# Designing a minibinder against a CRISPR-associated protein

The target is a CRISPR-associated protein from Bacteroidales, or possibly one domain of it.

Target sequence: MPDNHMFINLSNHPSSKWTESQIKAAEQYGEIVDMQFPNVDPAGDTTYIDDLANEYAQKVNYITNGTPSVVHIMGEMTLTFAIIIKLQKMNFNCVCSTTERIVEDLDNGEKKVLFNFVKFRNYAKM

Starting binder: GDEDDEDEEEARRRYLQRLFLQFFQAQLEYYEEEFEDDEDGEEDEDLEELLDREMEQFMEYFERYLRQWEEED

Every structure and binding effect described here is predicted by computation, not measured.

## The binder's first helix

What does Phe20→Leu do in the binder's first helix?

Prediction: The mutant is expected to be a stronger binder and becomes the running best. Neither side chain touches the target steadily, so direct contacts do not explain the gain. Nearby, binder Gln22 gains a hydrogen bond to the backbone of target Ala124, while binder Phe23 and Phe24 lose some packing.

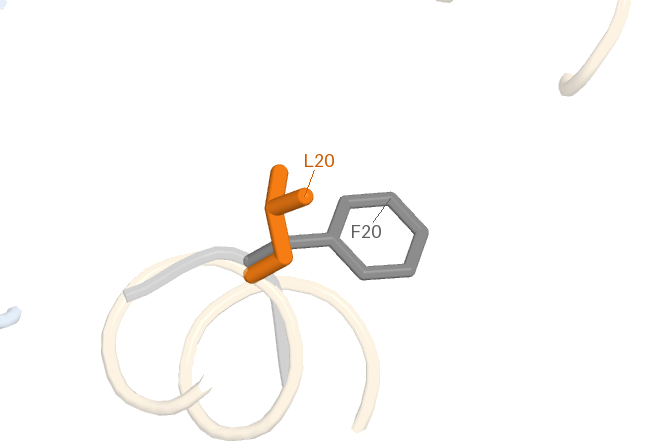
Phe20→Leu, with the old side chain gray and the new one orange; target residues, blue in close-ups, are too distant to appear here. Each close-up shows one of several predicted models, with close polar atoms joined by dashes; some don't hold up in repeat predictions, and the text doesn't count them.

With Leu20 in place, what follows from Glu33→Asp in the same helix?

Prediction: A weaker binder is expected, so Glu33 stays. Both acids pack against target Phe115, but binder Gln22 loses its bond to target Ala124. Aspartate is shorter and less comfortable in a helix, which may account for the loss.

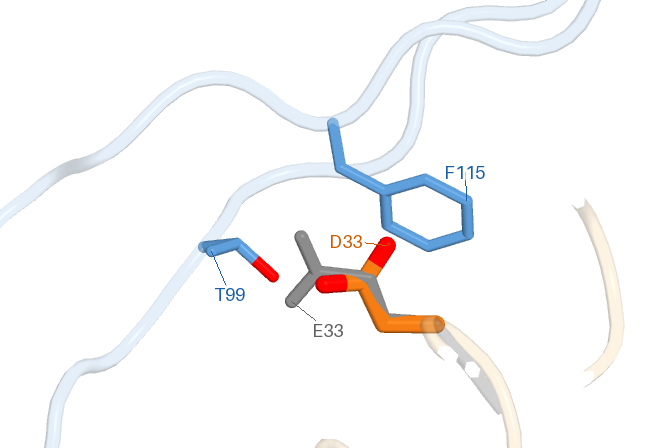
Glu33→Asp beside target Thr99 and Phe115.

## The binder's second helix

How does Gln57→Gly fare in the second helix?

Prediction: Binding is expected to be about the same, and the running best stands. Glutamine hydrogen-bonds to the backbone of target Pro42, whereas glycine only grazes target Thr78. That bond appears dispensable.

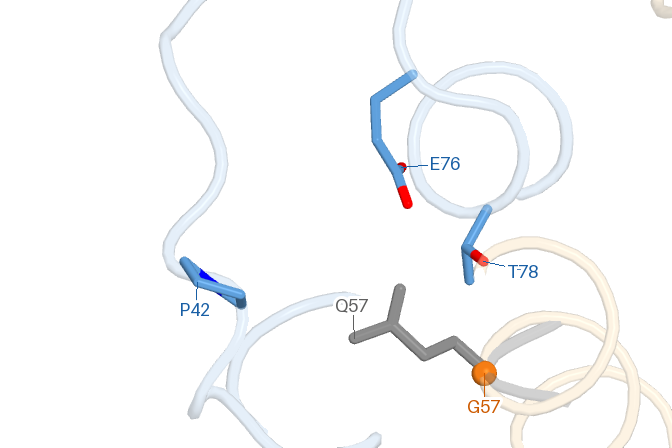
Gln57→Gly near target Pro42, Glu76 and Thr78.

What about Glu60→Gln, one turn further along?

Prediction: This mutant is expected to bind much as the running best does, and is not kept. Either side chain just brushes target Thr46, so the charge probably matters little here.

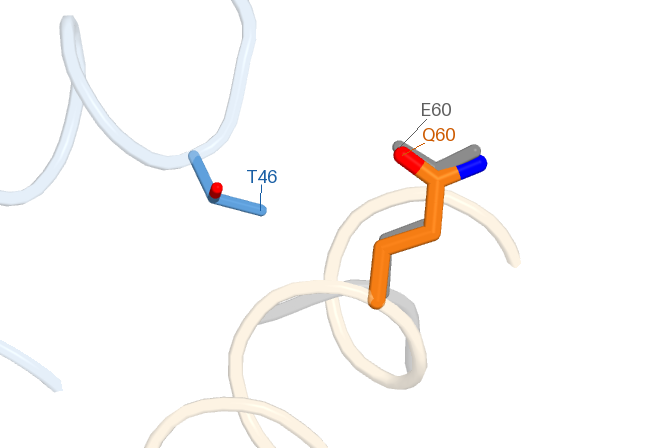
Glu60→Gln beside target Thr46.

## Aromatic side chains and their surroundings

What happens when Glu36→Ile in the first helix accompanies Tyr65→Phe in the second?

Prediction: No real difference in binding is expected, and neither change is adopted. Ile36 packs against target Val113 and Phe115, as glutamate did. Phe65 retains the contacts with target Phe81 and Ile85. Lacking a hydroxyl, it trades a backbone hydrogen bond to target Met126 for packing against that residue.

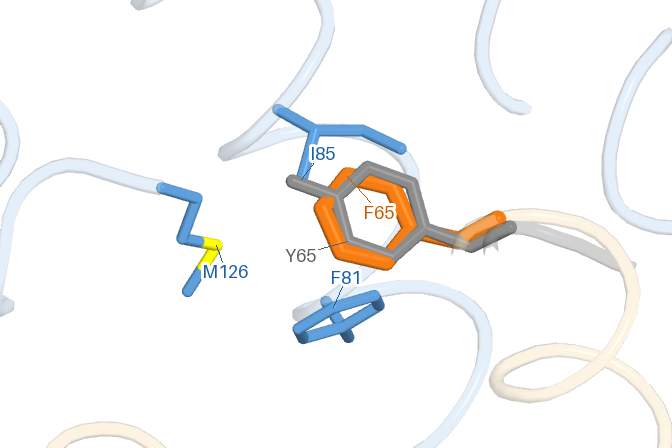
Tyr65→Phe with target Phe81, Ile85 and Met126.

How does the second helix respond to Tyr61→His?

Prediction: The mutant is expected to be a far weaker binder, and Tyr61 remains. Tyrosine lies against target Thr46, Ile49, Asp50, Thr78, Phe81 and Ala82, and hydrogen-bonds to Asp50. Histidine loses Asp50, Phe81 and Ala82, while binder Gln22, Gln57 and Arg64 also give up hydrogen bonds. The smaller, more polar ring seems unable to fill this site.

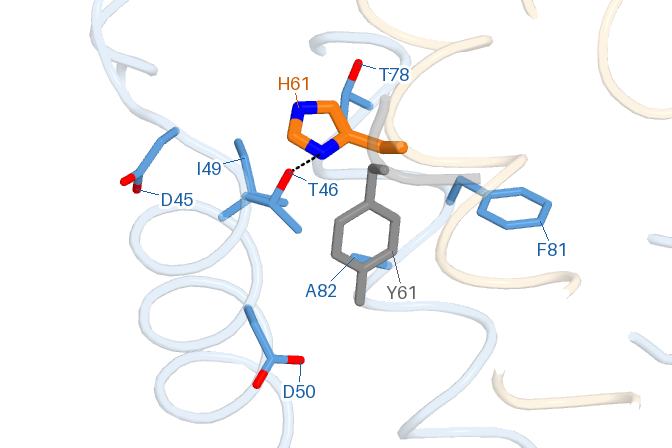
Tyr61→His among target Thr46, Ile49, Asp50, Thr78, Phe81 and Ala82.

Back at binder position 57, what does Gln57→Arg bring?

Prediction: Expected binding hardly moves, so Gln57 stays. Arginine preserves the bond to target Pro42, adds one to the Asp41 backbone, packs against Pro42, Ile49 and Thr78, and forms a salt bridge with target Glu76. The cost of immobilizing a long side chain and stripping away its water may offset these additions.

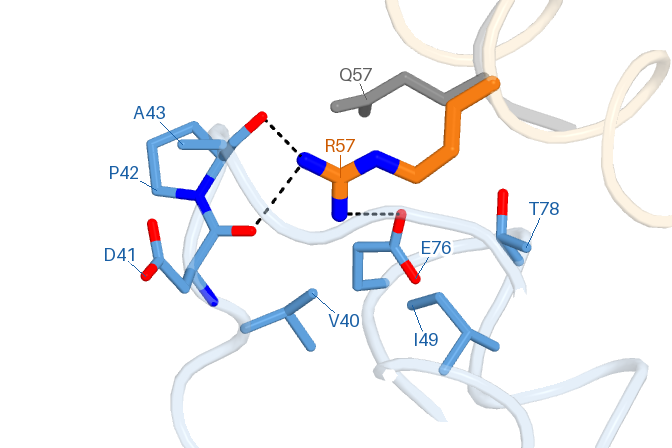
Gln57→Arg near target Asp41, Pro42, Ile49, Glu76 and Thr78.

What is the effect of pairing Glu36→Ile with Phe58→Leu, in the second helix?

Prediction: Together they are expected to give a weaker binder, and both are dropped. Ile36 maintains the packing on target Val113 and Phe115. Leu58, like phenylalanine, touches target Met77 and Phe81 and keeps a backbone hydrogen bond with Thr78. However, binder Tyr65 loses target Phe81. This mutant alone cannot tell us which change is responsible.

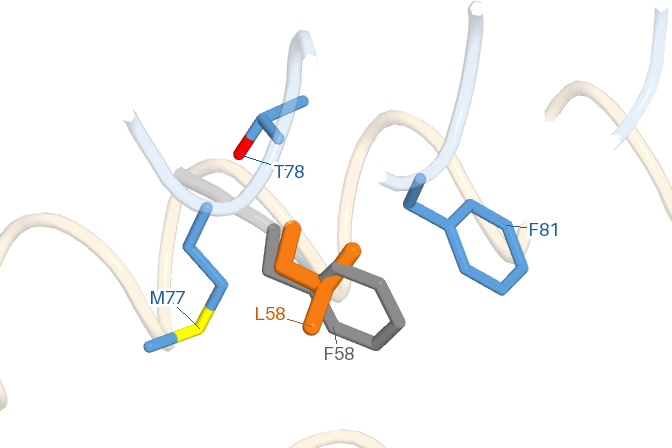
Phe58→Leu, from the paired mutant, with target Met77, Thr78 and Phe81.

And Phe58→Leu by itself?

Prediction: It too is expected to be a weaker binder, so Phe58 is retained. Leucine has the same partners, but binder Tyr65 again loses target Phe81. This change is enough to explain the previous result. The broad phenylalanine ring may cover the greasy patch more fully and help seat its neighbours.

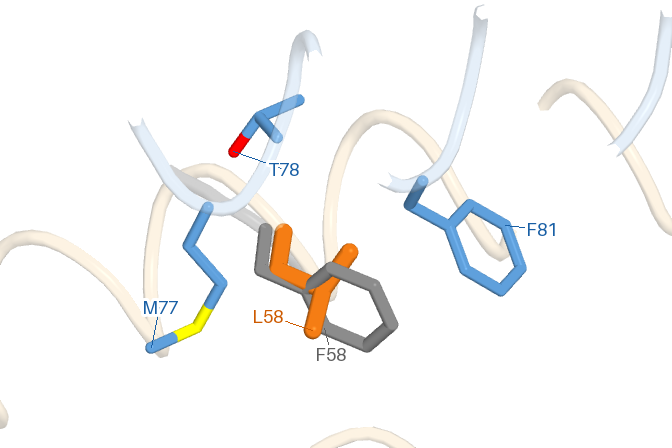
Phe58→Leu alone, with target Met77, Thr78 and Phe81.

Where do Glu36→Tyr and Tyr61→Leu lead together?

Prediction: The expected result is a weaker binder, leaving the running best unchanged. Tyr36 touches target Val113 but loses Phe115. Leu61 cannot hydrogen-bond through its side chain and loses target Asp50 and Phe81. That echoes the histidine mutant, although the two changes here cannot be separated.

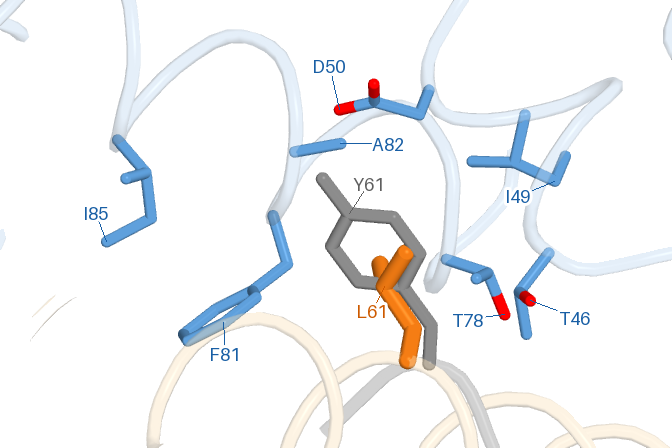
Tyr61→Leu near target Thr46, Ile49, Asp50, Thr78, Phe81 and Ala82.

## Along the first helix

What does Gln22→Glu do?

Prediction: The mutant is expected to bind about equally well and is set aside. Glutamine hydrogen-bonds to the backbones of target Asn122 and Ala124 and packs against Tyr123 and Ala124. Glutamate, which lacks the amide donor, only skims Ala124. Those bonds may contribute little, or new packing of binder Phe24 and Met55 on target Met77 may compensate.

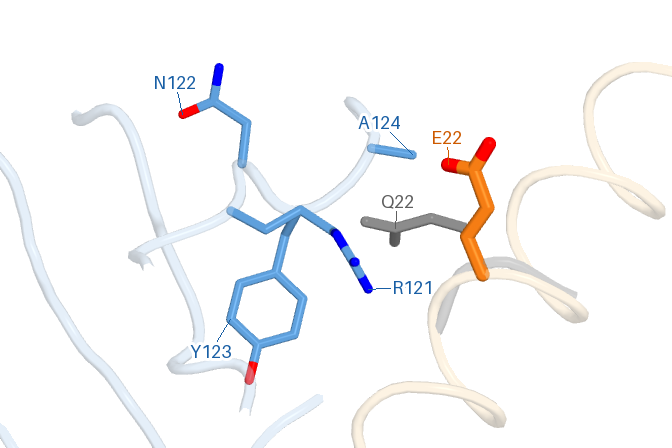
Gln22→Glu beside target Asn122, Tyr123 and Ala124.

How about the opposite swap at another position, Glu32→Gln?

Prediction: Expected binding is essentially unchanged, and Glu32 stays. Both residues sit at the fringe of the interface, scarcely reaching target Phe115.

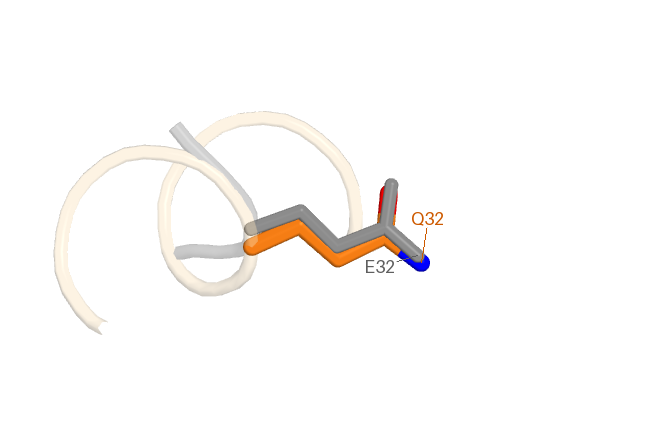
Glu32→Gln, with no target residue near enough to draw.

What does Glu36→Ile do without a partner?

Prediction: The mutant is expected to be neither a stronger nor a weaker binder, and is not carried forward. Isoleucine meets target Val113 and Phe115 just as glutamate does. The carbon portion of glutamate apparently provides enough packing already.

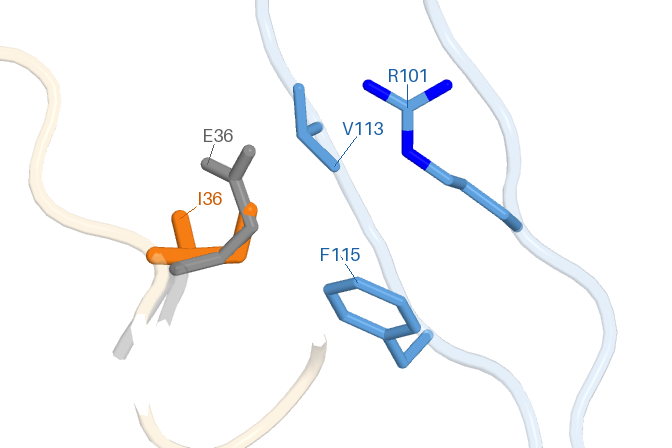
Glu36→Ile near target Arg101, Val113 and Phe115.

What comes of combining Tyr30→Trp in this helix with Phe58→Ser in the other?

Prediction: A far weaker binder is expected, and both changes are discarded. In the running best, Tyr30 rests on target Met74 and Gly75, and Phe58 on target Met77 and Phe81. The mutant cannot be placed reliably on the target, so its contacts are unknown. Small, polar serine could expose the greasy patch, and tryptophan could crowd its site, but neither effect is isolated.

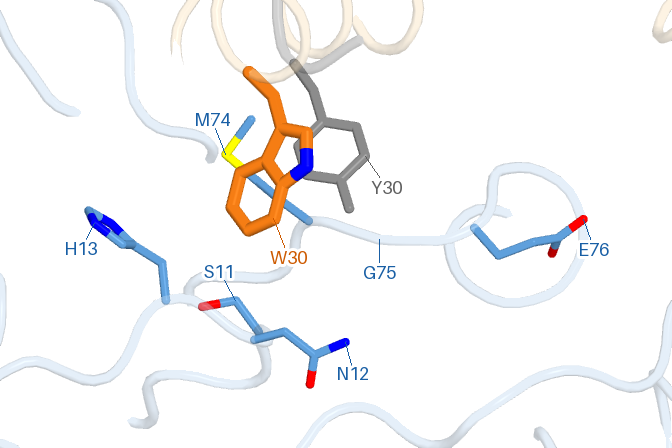
Tyr30→Trp near target His13, Met74 and Gly75.

How do the neighbouring changes Gln22→Asn and Phe23→Leu fare?

Prediction: This mutant is expected to be a stronger binder and takes over as the running best. Asn22 keeps the packing on target Tyr123 and the backbone bond to Ala124, but loses the bond to Asn122. Leu23 holds target Met77 and Phe81, exchanging Tyr123 and Met126 for Thr80. Binder Leu19 now reaches target Ile84, and binder Tyr15 hydrogen-bonds to target Gln88 instead of Lys125. The smaller pair may let the helix settle differently, though neither change can claim the credit alone.

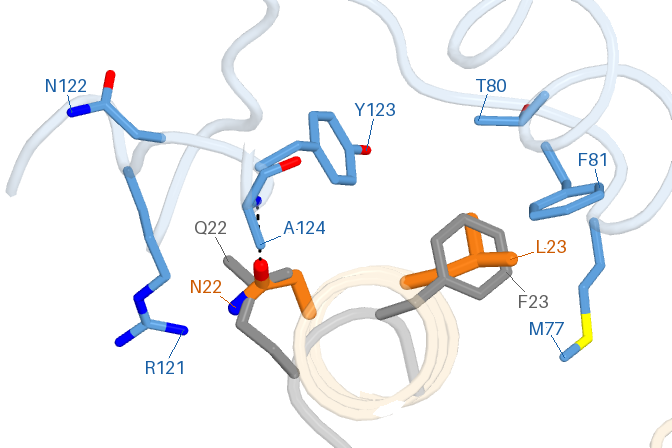
Gln22→Asn and Phe23→Leu with target Met77, Thr80, Phe81, Tyr123 and Ala124.

On that new background, what does Gln27→Thr do?

Prediction: Again a stronger binder is expected, and it becomes the running best. Threonine keeps the packing on target Met77 while giving up a hydrogen bond to the Gly75 backbone. Binder Ala26 gains contact with target Tyr123, binder Tyr30 with target Gly75, and binder Glu34 hydrogen-bonds to target His13. A shorter side chain may allow these neighbours a closer fit.

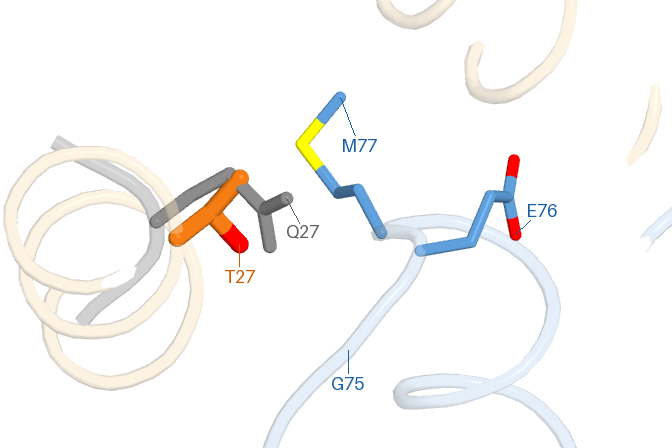
Gln27→Thr beside target Gly75, Glu76 and Met77.

What happens when Glu34→Arg reverses a charge further along the helix?

Prediction: Binding is expected to remain similar, and Glu34 is kept. Arginine loses the hydrogen bond to target His13 and finds no lasting partner. That bond therefore seems unlikely to explain the preceding gain.

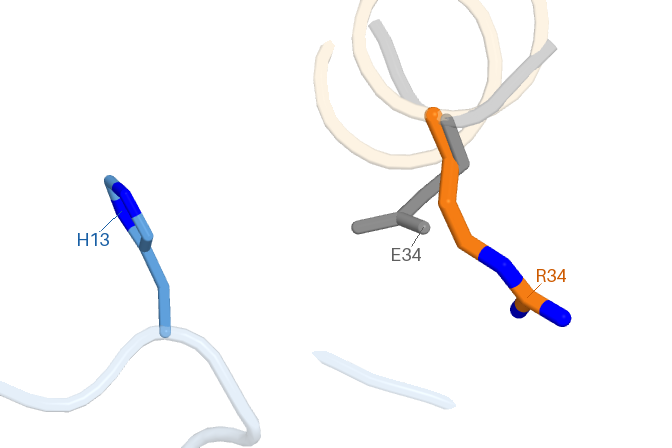
Glu34→Arg near target His13.

## The complete interface

The best design overall carries Phe20→Leu, Gln22→Asn, Phe23→Leu and Gln27→Thr. It is expected to be a far stronger binder than the starting design, and its interface is modelled with confidence.

Final binder: GDEDDEDEEEARRRYLQRLLLNLFQATLEYYEEEFEDDEDGEEDEDLEELLDREMEQFMEYFERYLRQWEEED

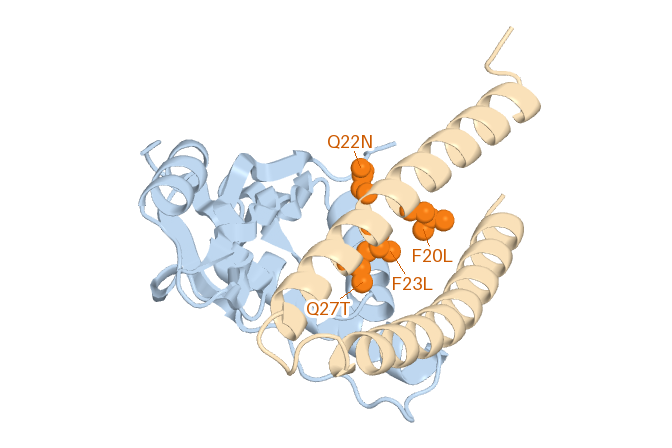
The final complex, with the target pale blue, the binder pale orange and the changed side chains as orange spheres.

The predictions favor a binder that covers the hydrophobic surface around target Met77 and Phe81. On the binder's second helix, that means large aromatics: phenylalanine at 58, and tyrosine at 61, which also reaches target Asp50. Binder Arg64 forms a salt bridge with that same aspartate, though it was never varied.

On the first helix, the predictions favor more compact side chains: leucine at 20, which touches target Phe81 in the final model, asparagine at 22 together with leucine at 23, and threonine at 27 against target Met77. Binder positions 32, 34, 36, 57, 60 and 65 tolerate certain substitutions without predicted benefit.

The changes to avoid are smaller side chains at binder positions 58 and 61, aspartate at 33, and especially the pairing of Trp30 with Ser58. For this target, the fit over the hydrophobic centre appears to matter more than extra polar contacts around its edge.